User: Which surface does this nanobody cover on its target, a protein-tyrosine phosphatase from an unclassified Streptomyces?

Target: MSEPRHVLVVCMGNYCRSPLAALLISATSDGAIEAKSAGLRDWHVGEAAHPLMVTTAADLGYDLTRHRGAELTPELIEWADALVAVDDETARALAERAPGRPVHVLAGGVADPYKQPPQAFIDAAHQIERAAREYSTSGLADRP

Starting nanobody: EVQLVESGGGLVQAGGSLRLSCVASGIIDGLEYAAWYRQPPGNERDWVATIEKDDTFYADSVKGRFTVSRDNAKNTLYLQMNSLEPEDTATYYCWDALRNIWGQGTLVTVSS

Advisor: It covers two neighbouring patches: target H50, P51 and L52, with Y15 and E47 nearby, and the target stretch from K115 to P118. The nanobody uses all three CDR loops, plus its framework residues Y37 and W47. Numbering is sequential along each chain, with no antibody scheme. Every structure and binding outcome here is a computed prediction, not a measurement.

User: The first mutant changes the binder from F to G at position 57 and N to G at position 100. F57, in CDR2, rests against target K115 and Q116, while N100, in CDR3, grazes target T55. Is binding gained or reduced?

Advisor: Predicted binding is greatly reduced, and no reliable pose emerges. Glycine removes both side chains and loosens the backbone, which may explain it, but the two effects cannot be separated.

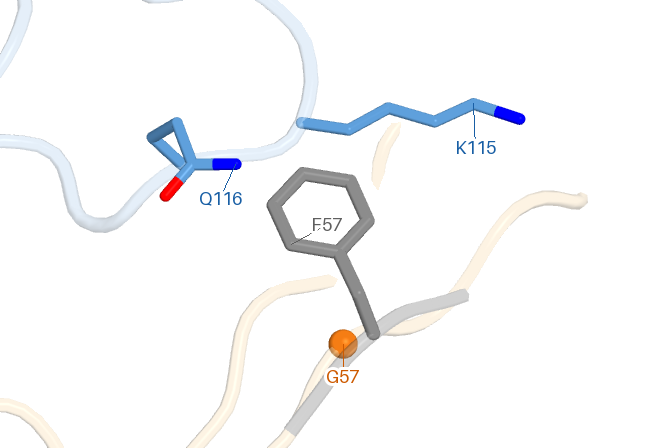
F to G at binder position 57 beside target K115 and Q116, with the old side chain gray, the new orange and target residues blue. Throughout, dashed lines are the polar contacts of just the one model drawn; the discussion ignores those that don't recur across predictions.

User: How would you characterise the impact on the bound state of F to M at position 57, again replacing the ring against target K115 and Q116?

Advisor: The modelled bound state is essentially unaltered. Methionine keeps both contacts, suggesting that a ring is unnecessary. Binder A97 gains a backbone hydrogen bond to target T55, while binder Y37 loses target P118 and binder K53 loses its salt bridge to target E47. The starting design remains the current lead.

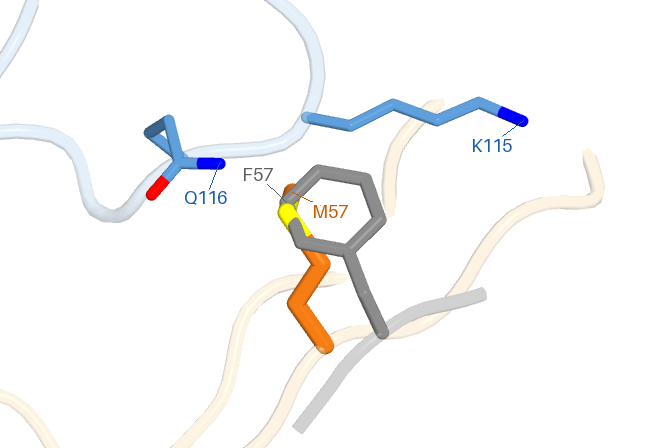
F to M at binder position 57, beside target K115 and Q116.

User: How would A to I at position 97, with N to P at position 100, change engagement? In CDR3, A97 touches target L52 and N100 skims target T55.

Advisor: They strengthen predicted engagement, and both carry forward in the current lead. I97 still meets target L52, P100 makes no lasting contact, and binder K53 loses its salt bridge. Isoleucine plausibly offers the leucine more hydrophobic surface, although neither mutation can take sole credit.

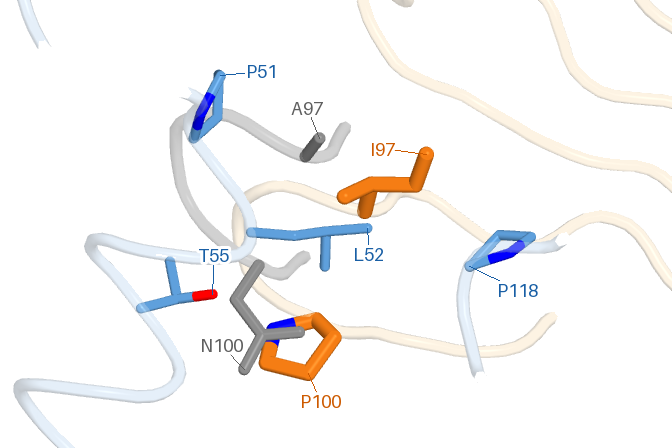
A to I at binder position 97 and N to P at 100, near target P51, L52, T55 and P118.

User: Y33, in CDR1, now lies against target P51. Is binding gained or reduced with Y to F at position 33?

Advisor: Neither; predicted binding is about the same, so the current lead stays. F33 also lies against target P51. Aromatic rings stack well on proline, and the hydroxyl appears dispensable.

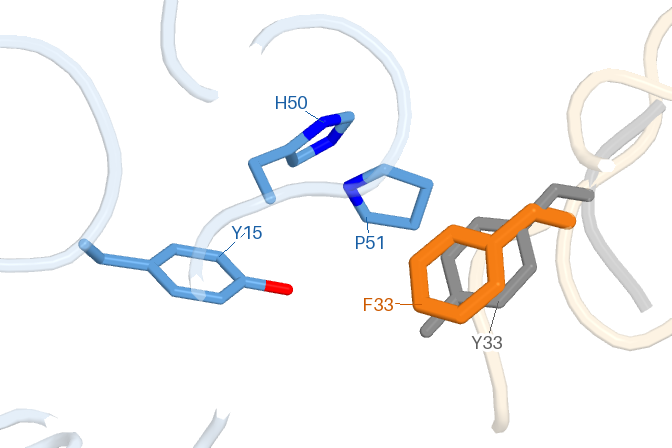
Y to F at binder position 33, near target Y15, H50 and P51.

User: What happens to the bound state with Y to I at position 33 and E to Y at position 52? Y33 covers target P51, and E52, in CDR2, touches and hydrogen-bonds to target H50.

Advisor: It is predicted to be severely destabilised, with no trustworthy placement. Losing the flat ring could hurt, as could replacing the histidine's carboxylate partner with something bulky.

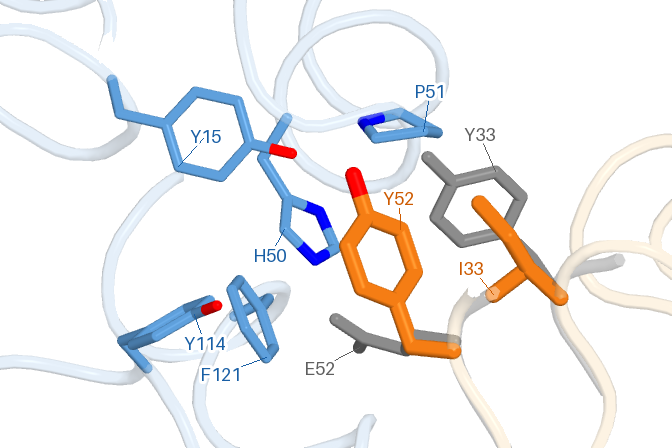
Y to I at binder position 33 and E to Y at 52, overlaid on the earlier pose near target Y15, H50 and P51.

User: How would Y to M at position 33 and F to D at position 57 affect engagement? Their rings currently contact target P51 and K115, respectively.

Advisor: They sharply weaken modelled engagement, leaving the pose uncertain. Aspartate might seem suited to lysine, but it offers little to the lysine's hydrocarbon stem. That loss, the missing ring at 33, or both may be responsible.

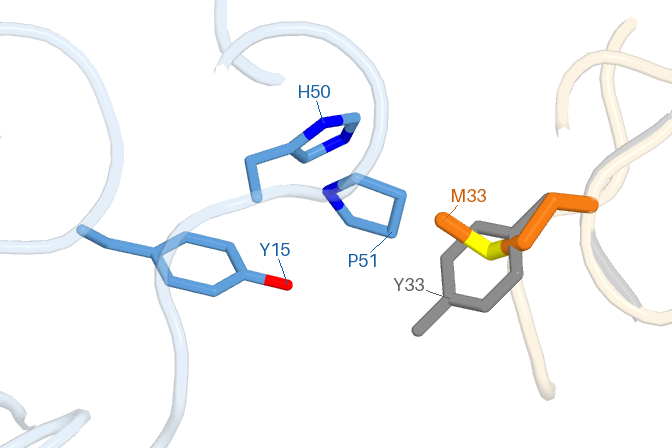
Y to M at binder position 33, overlaid on the earlier pose near target Y15, H50 and P51.

User: Is binding gained or reduced with T to F at position 50 and I to F at position 97? T50, in CDR2, just brushes target P118, and I97 meets target L52.

Advisor: Expected binding is much reduced, and the model settles on no dependable arrangement. Either large ring might crowd the interface.

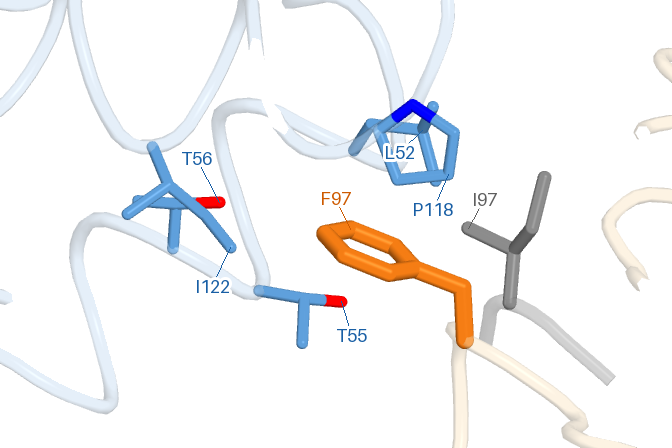
I to F at binder position 97, near target L52, T55 and P118.

User: How does the bound state respond to D to N at position 55 and F to P at position 57? In CDR2, D55 lightly touches target Y114 and F57 leans on target K115.

Advisor: It is destabilised in the prediction, although both N55 and P57 contact target K115. The contacts alone don't explain this. Removing a negative charge near lysine, or constraining the backbone with proline, might contribute.

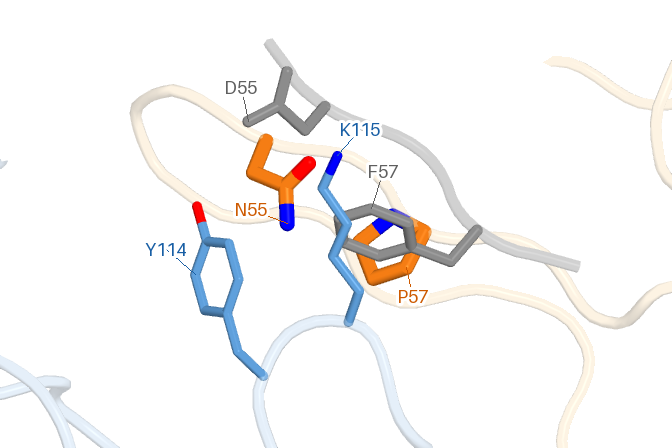
D to N at binder position 55 and F to P at 57, beside target Y114 and K115.

User: What about engagement with Y to R at position 33, over target P51, and T to V at position 50, at the edge of target P118?

Advisor: Predicted engagement weakens, and no convincing pose remains. Charged, flexible arginine may suit proline poorly, though valine also removes threonine's hydroxyl and could share the blame.

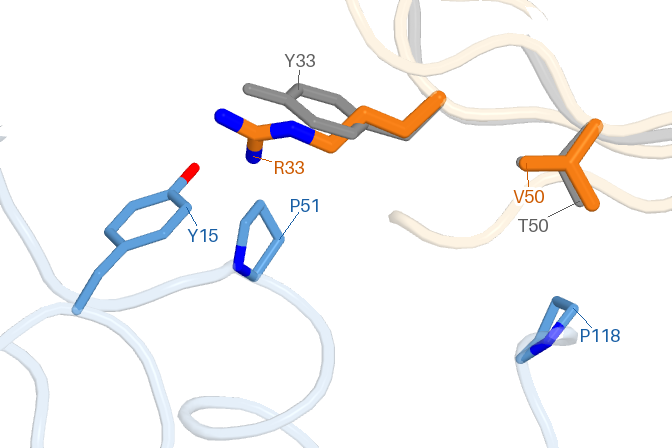
Y to R at binder position 33 and T to V at 50, overlaid on the earlier pose near target Y15, P51 and P118.

User: Is binding gained or reduced with I to L at position 97, which faces target L52?

Advisor: Neither; computed binding is roughly unchanged, and the current lead keeps isoleucine. Leucine preserves the contact with target L52, so similar size and hydrophobicity seem to matter more than the branching point.

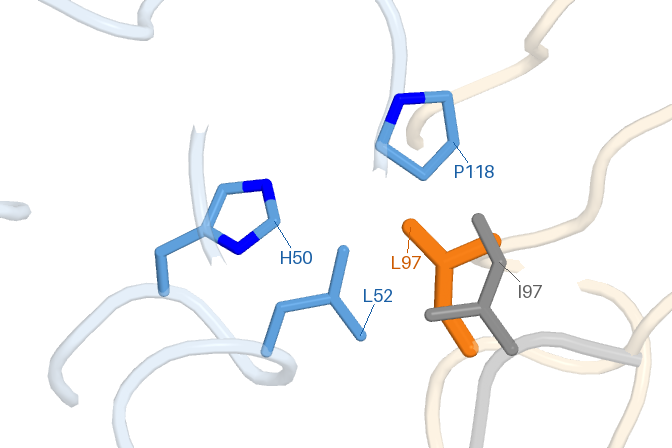
I to L at binder position 97, near target H50, L52 and P118.

User: How would you characterise the bound state after I to E at position 97, against that same target L52?

Advisor: The modelled bound state is destabilised, and its geometry becomes unreliable. This mutation stands alone, and the likely cost is placing a charge against a hydrophobic side chain.

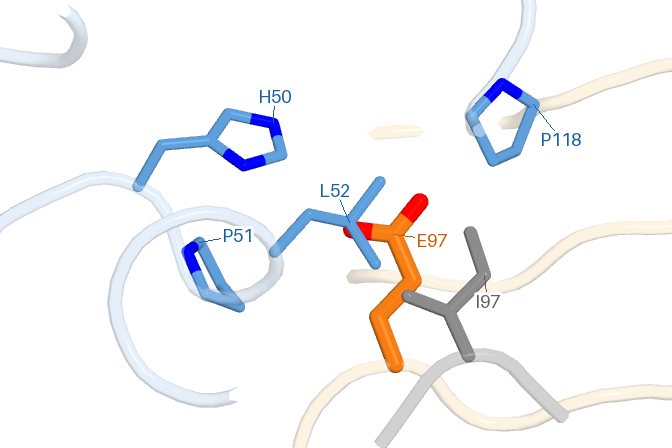
I to E at binder position 97, near target H50, P51, L52 and P118.

User: How would T to I at position 50 and L to F at position 98 change engagement? T50 grazes target P118, while L98, in CDR3, sits against target P51.

Advisor: They greatly weaken expected engagement, with no credible pose. Both add bulk, so crowding is possible. Every replacement of T50 so far accompanies a setback, but always alongside another mutation.

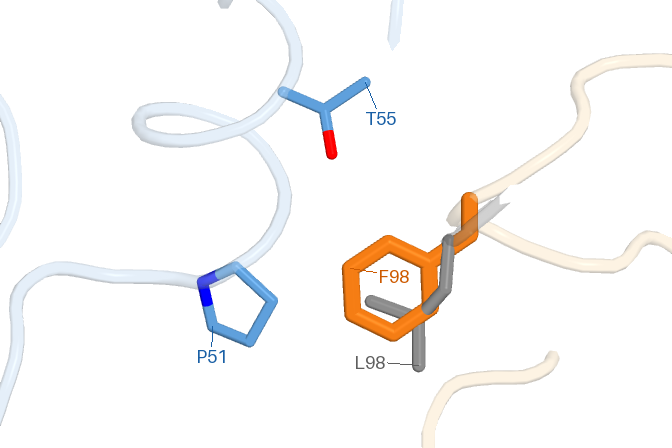
L to F at binder position 98, near target P51 and T55.

User: Is binding gained or reduced with Y to W at position 33 and A to P at position 35? In CDR1, Y33 contacts target P51, while A35 has no consistent target contact.

Advisor: Predicted binding is reduced, and the placement is doubtful. Proline removes a backbone hydrogen-bond donor and could distort the strand supporting CDR1, so this says little about tryptophan itself.

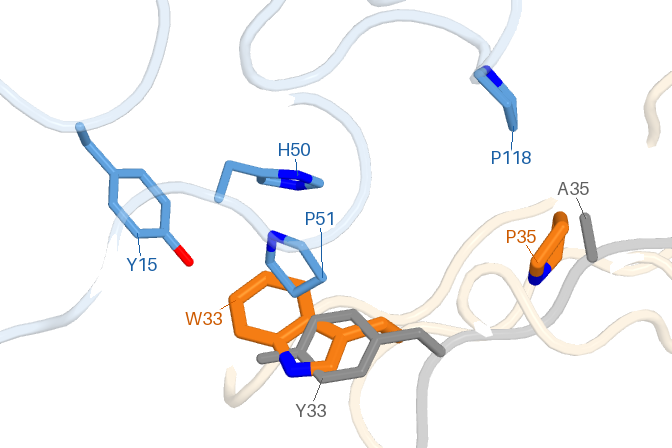
Y to W at binder position 33 and A to P at 35, near target Y15, H50, P51 and P118.

User: What is the impact on the bound state of Y to W at position 33 with P to N at position 100? Y33 rests on target P51, and P100 has no lasting contact.

Advisor: The bound state is predicted to be greatly stabilised, and this mutant becomes the current lead. W33 spans target H50 and P51. The restored N100 touches target T55 and hydrogen-bonds to target D59. Binder I97 adds contact with target P51 and a backbone hydrogen bond to target T55.

The broader ring and the polar amide may both help, though their shares are unknown. Tryptophan can evidently fit, which points to proline at 35 as the previous mutant's likely problem.

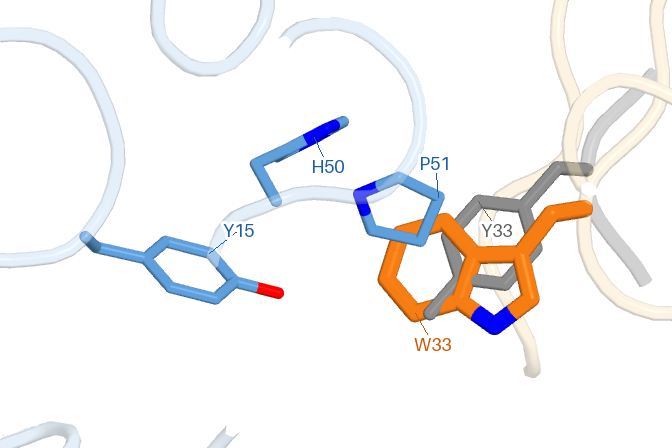
Y to W at binder position 33, near target Y15, H50 and P51.

User: How would F to L at position 57, where the ring leans on target K115, change engagement?

Advisor: It strengthens predicted engagement, and leucine joins the current lead. L57 keeps the contact, while binder D55 gains a salt bridge to target K115. The compact hydrophobic side chain may support the lysine's stem while letting its charged tip reach the aspartate.

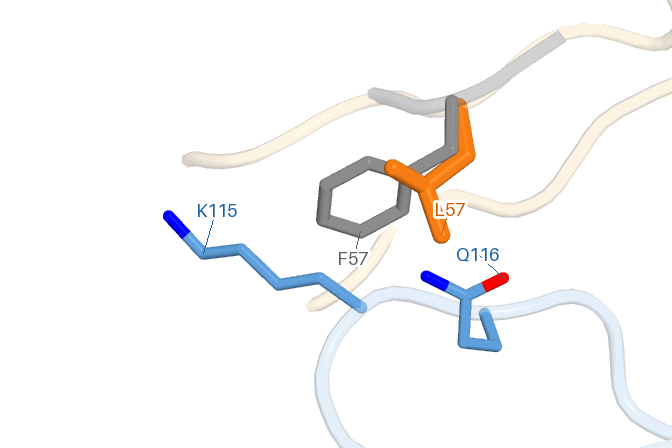
F to L at binder position 57, beside target K115 and Q116.

User: Which design is best overall?

Advisor: That last mutant, which is predicted to bind far better than the start, with a confidently modelled interface. It carries Y to W at position 33, F to L at position 57 and A to I at position 97.

Final nanobody: EVQLVESGGGLVQAGGSLRLSCVASGIIDGLEWAAWYRQPPGNERDWVATIEKDDTLYADSVKGRFTVSRDNAKNTLYLQMNSLEPEDTATYYCWDILRNIWGQGTLVTVSS

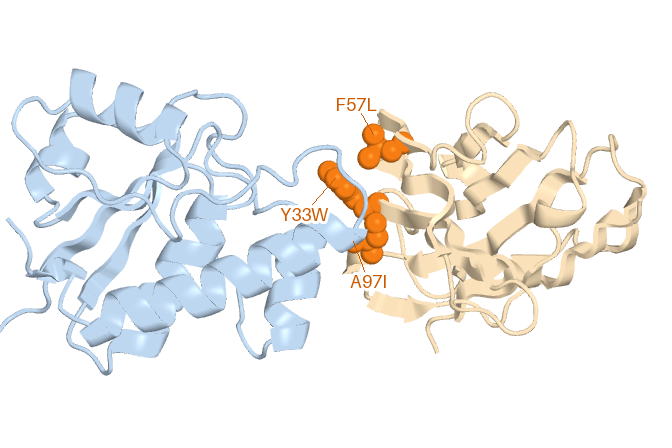
The whole final complex, with the target pale blue, the binder pale orange and side chains that differ from the start as orange spheres.

User: What does this target want from a binder?

Advisor: The predictions favor an aromatic ring at binder position 33, with tryptophan covering target H50 and P51 in the best design, and isoleucine or leucine at 97 against target L52. At target K115, they favor leucine at binder position 57 beside the acidic binder D55.

The best model also retains hydrogen bonds from binder E52 to target H50 and from binder N100 to target D59. Binder W47 covers target P117 and P118, and binder W95 meets target L52 and P118, though neither tryptophan is varied.

The clearest thing to avoid is glutamate at binder position 97. Paired mutations give weaker warnings against non-aromatic residues at 33, proline at 35, replacing T50 or E52, phenylalanine at 97 or 98, glycine at 100, and glycine, aspartate or proline at 57.